# Reshaping a nanobody against CheW

The starting design is a 117-residue nanobody modelled against strands and a neighbouring helix of its target, the chemotaxis protein CheW from Alphaproteobacteria.

Target sequence: MQTTTATTLGQDYLTIALDEDIFALPVATVREVLDPPPMTRVPFAPAHVPGLVNVRGNVMPLLDLRTRFGMAAAEDRETTRLIVTHVDRPGDPFLVGLRADAVYEVIDIAQGALRPAPPGSTRWPAALMQGVIQRGDRYVIVLDLAEIVAADAARPQ

Starting nanobody: QVQLQESGGGLVQPGGSLRLSCAASGFTFPVNAARWYRQAPGEEREFVAFIFIPAGITNYADSVKGRFTISRDNGKNTLYLQMNSLKPEDTAVYFCVAFAGRDDYSWGQGTQVTVSS

Folding the sequences together gives this model.
């Protein structure tokens, strides 16, 4: 649901589900949202980067957001999506496929609405989030994509 | 460097239809999210419609739901607003808006829509 202020154009976030919680990432980083393609497993890979996917000829790591946040892995369901995300790095930009339980909507968030998570407000690691957005009685947890895809988290063969 | 050019406005009777177009140029890659806004004389700009193309997500202002449809031509980098069952209250200048990068939005110059007998 779009913000109702007359000309508020903050930053758009795509909301997604992981387990019972709502997460979000900047729309500008999203290239495609697909049903999960077949994954080629990589032996000895970290649980959160279990393999590779091929998206129209582009081979990229699959990053399982559930296990990146310390949740149990889940089997693909009809709602499961792969979110093809472009991560800007100086001299080495790359694509990563983020596996999420579902994709919901886009929200337009005004400047200042994104805040640090209050201590104890979520069970999830603060280091992997940029902050939270309060919507009604719930928080939307904004992913820190740079921390989530950090090199120490992805060690492909 | 991003440029947007609206077209398709005009004078139409109540109950009629118009299709607005927004041609986008200067993008390094296809536009992934875009909006239509409108502004009537003496009023603030108001949101009309939103599209996020990678996921096929659309949103509309309550005042236009069921009458207006936002879309994009996959081959032309052109955004559309199909406006049906037009009312005098829809009279406004209509603007397309697309993200130009680094929290910067690009606006077109607008196209006038007038709904009058």
């Amino acid at each position: 649901m779009q913000t109702t202020t007359a000309t508020t154009l903050g930053q758009d976030y795509l909301t997604i589900a992981l387990d019972e919680d709502i997460f979000a990432l900047p729309v500008a980083t999203v290239r495609e949202v697909l049903d999960p393609p077949p994954m080629t497993r990589v032996p000895f890979a970290p649980a959160h980067v279990p393999g590779l996917v091929n998206v129209r000829g582009n081979v990229m790591p699959l990053l399982d957001l559930r296990t990146r946040f310390g949740m149990a892995a889940a089997e693909d369901r009809e709602t499961t999506r792969l979110i093809v995300t472009h991560v800007d790095r100086p001299g080495d930009p790359f694509l990563v496929g983020l596996r999420a339980d579902a994709v919901y909507e886009v929200i337009d968030i005004a400047q200042g609405a994104l805040r640090p998570a209050p201590p104890g407000s979520t069970r999830w690691p603060a280091a992997l989030m940029q902050g939270v957005i309060q919507r009604g009685d719930r928080y939307v947890i904004v992913l820190d994509l740079a921390e989530i895809v950090a090199a120490d988290a992805a060690r492909p063969q | 460097q991003v440029q947007l050019q609206e077209s398709g406005g005009g004078l139409v009777q109540p109950g009629g239809s118009l299709r607005l177009s927004c041609a986008a140029s200067g993008f390094t890659f296809p536009v992934n999210a875009a909006r239509w806004y409108r502004q009537a004389p003496g009023e603030e700009r108001e949101f009309v419609a939103f599209i996020f193309i990678p996921a096929g997500i659309t949103n509309y202002a309550d005042s236009v739901k069921g009458r207006f449809t936002i879309s994009r031509d996959n081959g032309k980098n052109t955004l559309y607003l199909q406006m049906n069952s037009l009312k005098p209250e829809d009279t406004a200048v209509y603007f397309c808006v697309a993200f130009a990068g680094r929290d910067d939005y690009s606006w077109g110059q607008g196209t006038q829509v007038t709904v009058s007998s």

Numbering is sequential along each chain and follows no antibody scheme. The binder's CDR2 sets Phe52 against target Leu14, Val27, Val30 and Val106. In CDR1, Arg35 forms salt bridges with target Asp12 and Asp108, while binder Tyr37, Tyr105 and Trp107 gather around target Leu9.

All structures and binding outcomes here come from computed models of the complex, not from measurement. Each mutant is built on, and compared with, the best design so far, called the template.

## Asp103Asn

Does Asp103Asn reduce binding to CheW?

Result: No, predicted binding increases, and the change is kept.

This CDR3 residue only grazes target Gln11, before and after. Removing a negative charge near an acidic surface may help, but the contacts do not explain the gain.

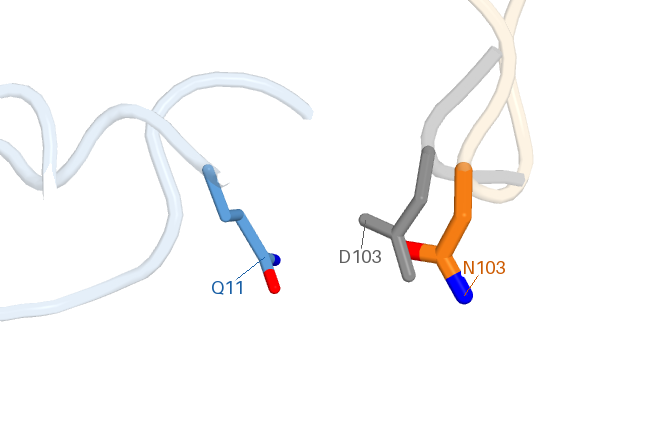
Asp103Asn beside target Gln11, with the old side chain gray, the new one orange and the target blue. These views use one predicted model apiece and draw its polar contacts as dashes; the text goes by what most predictions agree on, which may be fewer bonds.

## Ala33Arg/Gly101Tyr

Is Ala33Arg/Gly101Tyr harmful or helpful to the complex?

Result: Helpful, by prediction. This mutant becomes the template.

In CDR1, Ala33 scarcely reaches target Asp12 and Val27; arginine lies against both and forms a salt bridge with Asp12. In CDR3, Tyr101 adds contacts that glycine lacks, meeting target Ala28, Thr29 and His86 and hydrogen-bonding to the histidine. The binder shifts, and its Arg35 loses target Asp108 and Leu9. Either larger side chain could account for the gain.

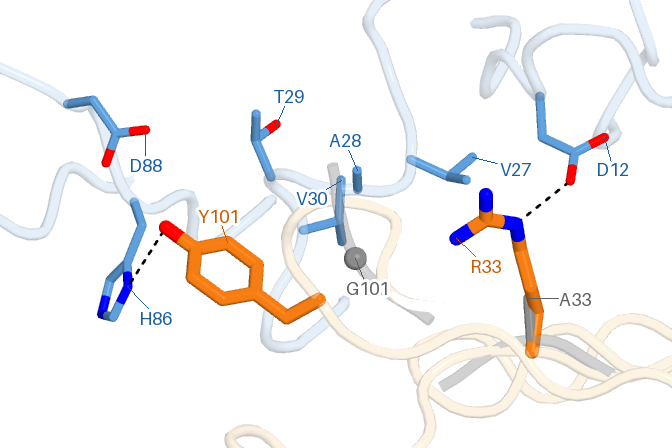
Ala33Arg/Gly101Tyr near target Asp12, Val27, Ala28 and His86, with the old binder overlaid on the new pose.

## Phe29Asp/Arg35Lys/Phe50Leu/Arg102Val

Is it correct to say that this mutant outperforms the template?

Result: Correct; it is predicted to bind better, and all four changes carry forward.

Lys35 keeps the salt bridge to target Asp12, and Leu50 in CDR2 keeps the hydrophobic contact with target Val106; both positions release target Gln2. Val102 gives up arginine's backbone hydrogen bond to target Ala28 and salt bridge to Asp88. Binder position 29 has no lasting contact either way. As the pose moves, binder Tyr37 gains target Leu9 and binder Tyr101 leaves target His86. With so much lost, the contacts offer no clear explanation.

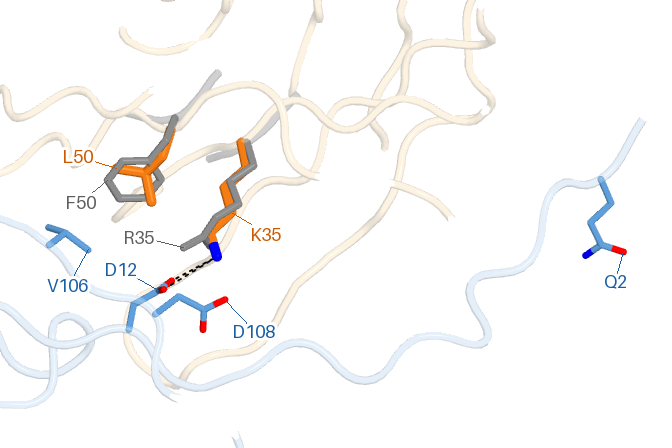
Arg35Lys and Phe50Leu with target Gln2, Asp12, Val106 and Asp108.

## Pro54Glu/Asn59Leu

Is the nanobody a worse binder after Pro54Glu/Asn59Leu?

Result: Yes, far worse in prediction. The template stays.

In the template's CDR2, Pro54 rests on target Val30, Arg31 and Glu32 and shares a backbone hydrogen bond with target Val33, while Asn59 only brushes target Val106. The mutant cannot be placed reliably. Proline may shape the loop to fit this strand, though neither change is tested alone.

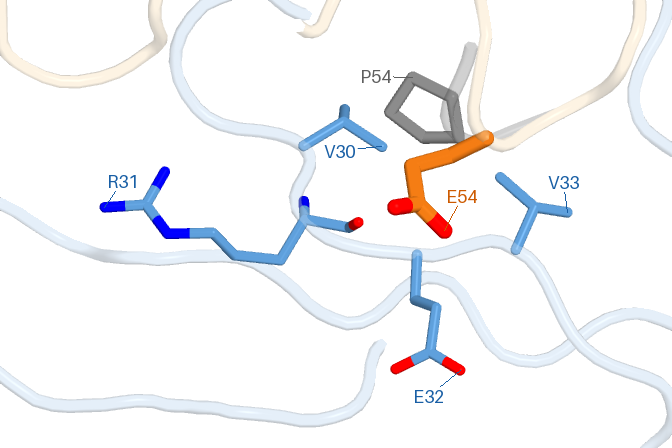
Pro54Glu overlaid on the template's pose, beside target Val30 to Val33.

## Arg33Tyr/Phe52Leu

Does Arg33Tyr/Phe52Leu reduce binding?

Result: Yes, predicted binding falls sharply, and the pair is dropped.

Tyr33 trades the salt bridge with target Asp12 for a hydrogen bond. Leu52 still meets target Val27 and Val106 but misses Leu14 and Val30. The binder shifts, and its Asn32 loses a hydrogen bond to target Val27. Lost charge pairing and thinner hydrophobic cover may both contribute.

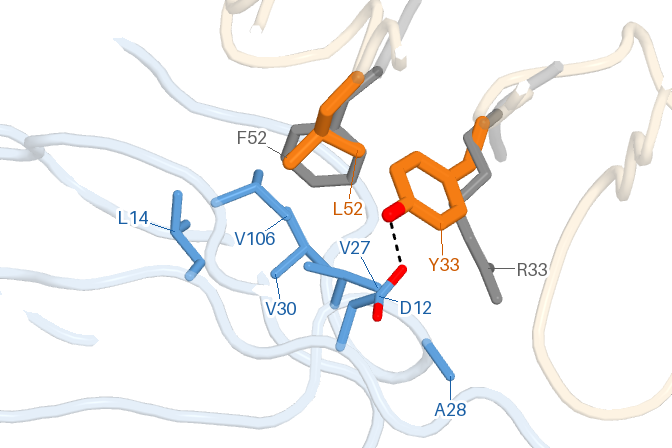
Arg33Tyr/Phe52Leu with target Asp12, Leu14, Val27, Val30 and Val106.

## Tyr105Trp

Does Tyr105Trp harm or help the complex?

Result: Neither; the computed effect is roughly neutral, and tyrosine stays.

Tyr105 in CDR3 lies against target Leu9, whereas tryptophan meets target Thr4, Thr5 and Ala6. The larger ring seems to exchange one contact patch for another of similar value.

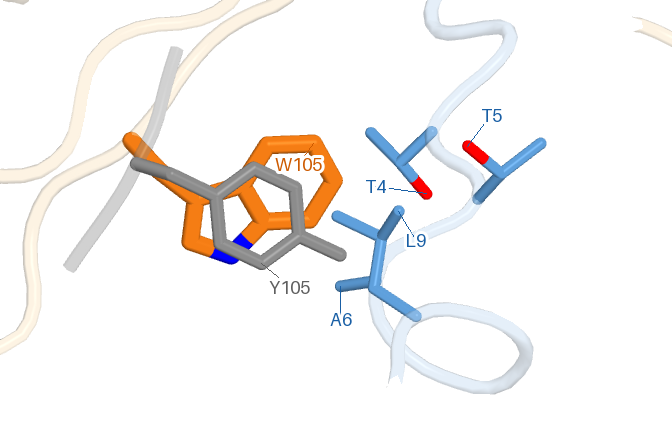
Tyr105Trp with target Thr4, Thr5, Ala6 and Leu9.

## Ile57Ala

Is it correct that Ile57Ala outperforms the template?

Result: Incorrect; its predicted binding is far weaker, so it is set aside.

Ile57 in CDR2 leans on target Glu105 and Val106, while alanine merely skims target Tyr104. Binder Asn32 also loses its hydrogen bond to the backbone of target Val30. A methyl group is probably too small to cover this strand.

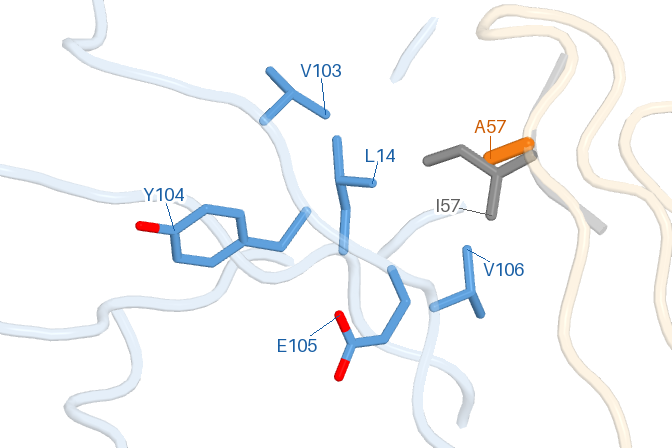
Ile57Ala beside target Leu14 and Val103 to Val106.

## Lys35Arg/Ile53Leu/Ile57Leu/Tyr101Gly

Is this mutant a worse binder than the template?

Result: Yes, it is expected to bind much worse. None of its changes is kept.

Arg35 preserves the salt bridge to target Asp12, and binder position 53 stays out of steady contact. Leu57 holds target Glu105 but loses Val106. Gly101 gives up tyrosine's packing on target Arg31, although binder Val102 now meets target Ala28. Binder Asn32 again loses its bond to target Val30. Glycine may loosen CDR3, but the four effects cannot be separated.

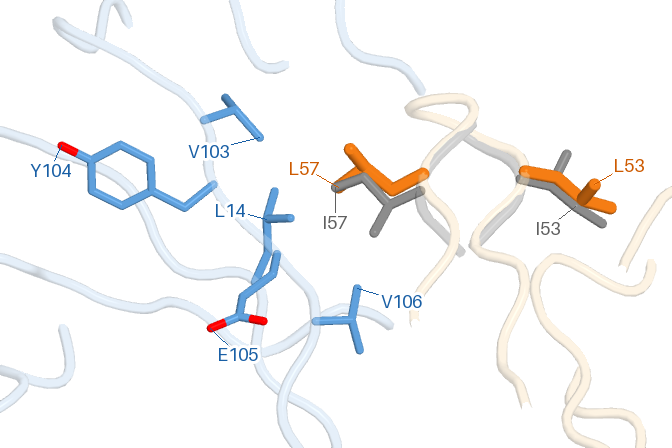
Ile53Leu and Ile57Leu with target Leu14 and Val103 to Val106.

## Arg33Trp/Phe99Val

Does Arg33Trp/Phe99Val weaken binding?

Result: Yes, the predicted loss is large. The template stands.

No dependable pose emerges. Tryptophan cannot supply Arg33's charge for target Asp12, and valine has less reach than CDR3's Phe99, which rests on target Leu9. Either loss could matter.

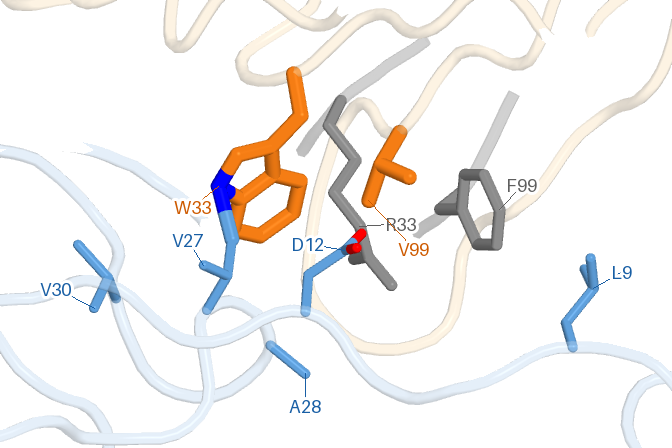
Arg33Trp/Phe99Val with target Leu9, Asp12 and Val27.

## Ala100Ser

Is Ala100Ser harmful or helpful?

Result: Helpful in the model, and Ser100 joins the template.

Neither residue at this CDR3 position makes sustained contact with CheW. Elsewhere, binder Asn32 loses its bond to target Val30, and binder Pro54 leaves target Glu32. These contacts do not account for the improvement.

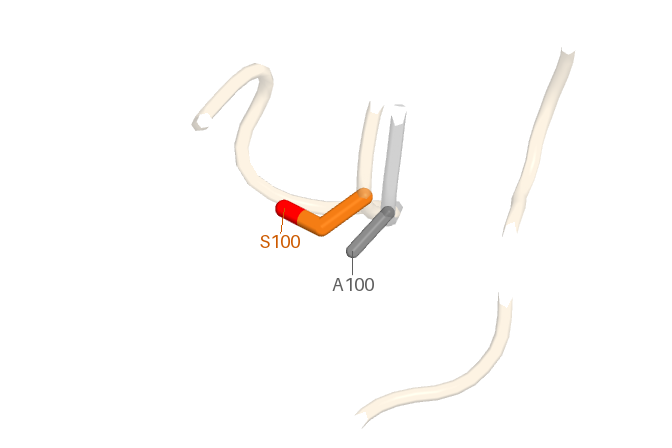
Ala100Ser, with no target residue near enough to draw.

## Ile57Leu

Is it correct to say that Ile57Leu beats the template?

Result: Incorrect; predicted binding is on par, and isoleucine remains.

In this template, Ile57 lightly touches target Leu14 and Val103 to Val106; leucine settles on target Glu105. Given alanine's result, hydrophobic bulk appears to matter more here than branching.

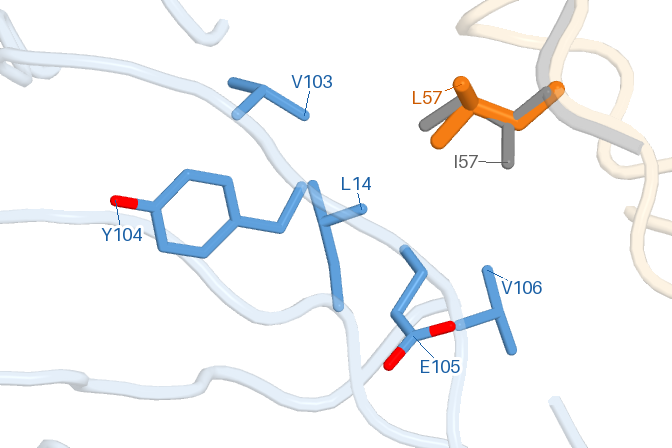
Ile57Leu beside target Leu14 and Val103 to Val106.

## Arg33Lys

Does the nanobody bind worse after Arg33Lys?

Result: Yes, modelled binding is far worse, so arginine stays.

Lysine keeps the salt bridge to target Asp12 and the contact with target Val27, but no longer packs against Asp12. Binder Ile57 gains contacts with target Glu105 and Val106 without making up the difference. Charge alone seems insufficient; arginine's longer reach and flat guanidinium group may fit better.

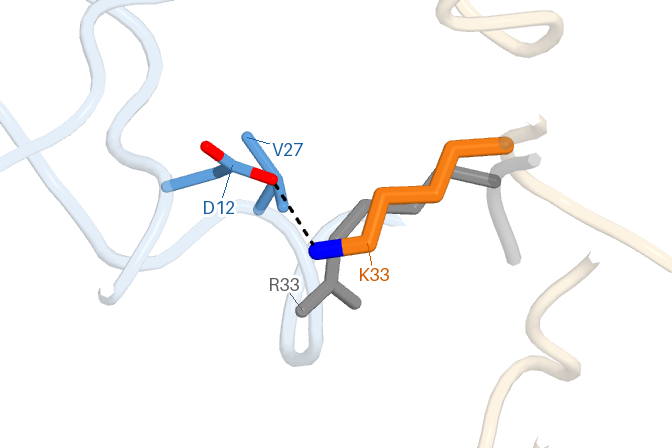
Arg33Lys with target Asp12 and Val27.

## Leu50Glu

Does Leu50Glu reduce binding?

Result: Yes, predicted binding drops steeply, and leucine is retained.

Glutamate gives up the hydrophobic contact with target Val106 and brings a negative charge near target Asp12, which probably repels it. Binder Pro54 also loses target Val30, although binder Ile57 gains target Glu105 and Val106.

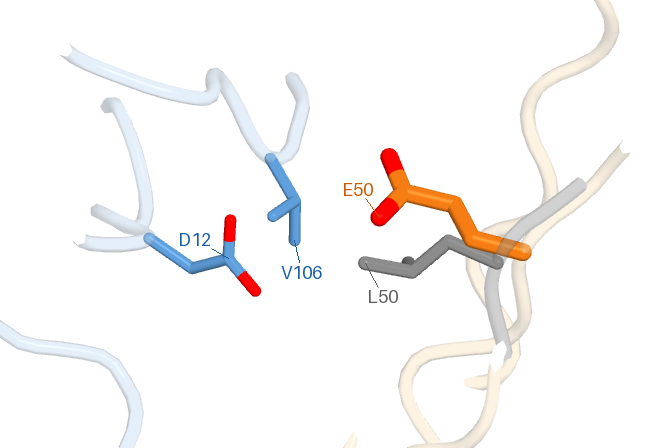
Leu50Glu with target Asp12 and Val106.

## Arg33Phe/Phe52Ser/Ile57Tyr/Tyr101Val

Are these changes harmful or helpful together?

Result: Very harmful, by prediction. The template is unchanged.

The mutant finds no convincing placement. It removes Arg33's charge beside target Asp12, Phe52's ring on the hydrophobic patch and Tyr101's ring against target Arg31, while enlarging binder position 57. The individual costs are unknown.

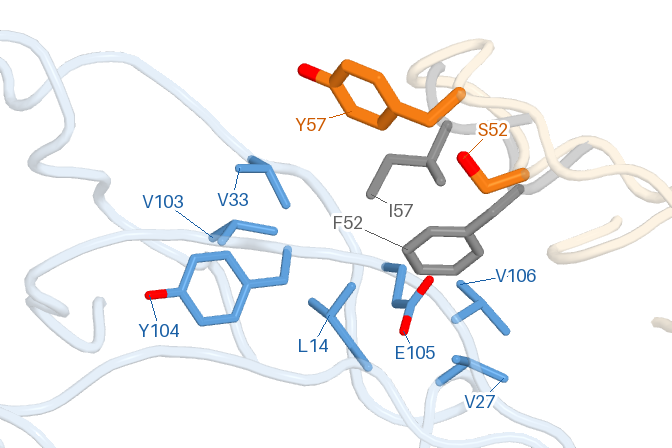
Phe52Ser and Ile57Tyr overlaid on the template's pose, near target Leu14, Val27, Val33 and Val103 to Val106.

## Lys35Arg/Leu50Ala

Is it correct that Lys35Arg/Leu50Ala outperforms the template?

Result: Incorrect; computed binding is far poorer, and the pair is dropped.

Arg35 still pairs with target Asp12, but Ala50 loses target Val106. Framework Tyr37 and Trp107 leave target Leu9, and binder Asn59 loses a hydrogen bond to target Val106, while binder Ile57 gains target Glu105. A gap at position 50 is a plausible cause, though arginine may contribute.

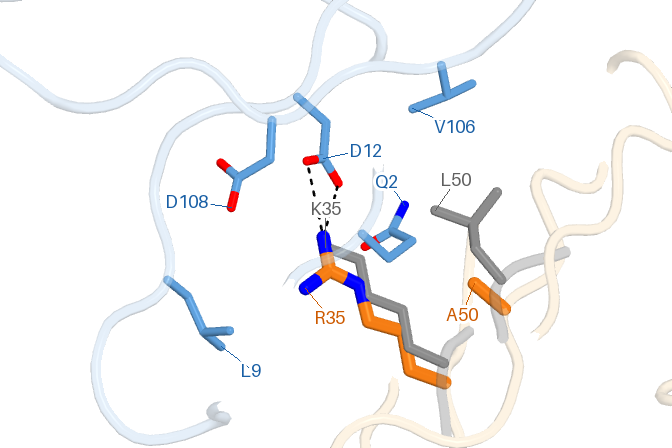
Lys35Arg/Leu50Ala with target Leu9, Asp12 and Val106.

## What CheW wants from a binder

The best design is the template established by Ala100Ser, predicted to bind far better than the start. It carries Phe29Asp/Ala33Arg/Arg35Lys/Phe50Leu/Ala100Ser/Gly101Tyr/Arg102Val/Asp103Asn.

Final nanobody: QVQLQESGGGLVQPGGSLRLSCAASGFTDPVNRAKWYRQAPGEEREFVALIFIPAGITNYADSVKGRFTISRDNGKNTLYLQMNSLKPEDTAVYFCVAFSYVNDYSWGQGTQVTVSS

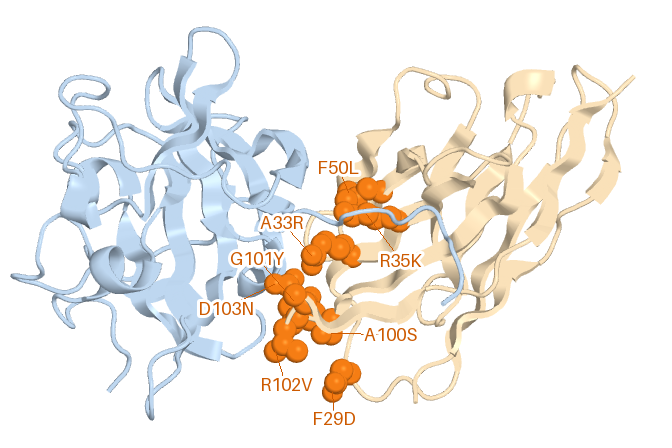
The final complex, with CheW pale blue, the binder pale orange and side chains that differ from the start as orange spheres.

The predictions favor positive charge around target Asp12, supplied by binder Arg33 and Lys35. They favor hydrophobic cover over target Leu14, Val27, Val30 and Val106 from binder Phe52 and Leu50, with isoleucine or leucine at 57. Binder Pro54 fits the strand from target Val30 to Val33, and binder Tyr101 rests on target Arg31. Aromatic rings at binder positions 37, 99, 105 and 107 surround target Leu9. Support for Phe52, Pro54, Phe99 and Tyr101 is less direct, since they change only in combination.

The models argue against an acid at binder position 50, alanine at 57 and probably at 50, and replacing Arg33, even with lysine.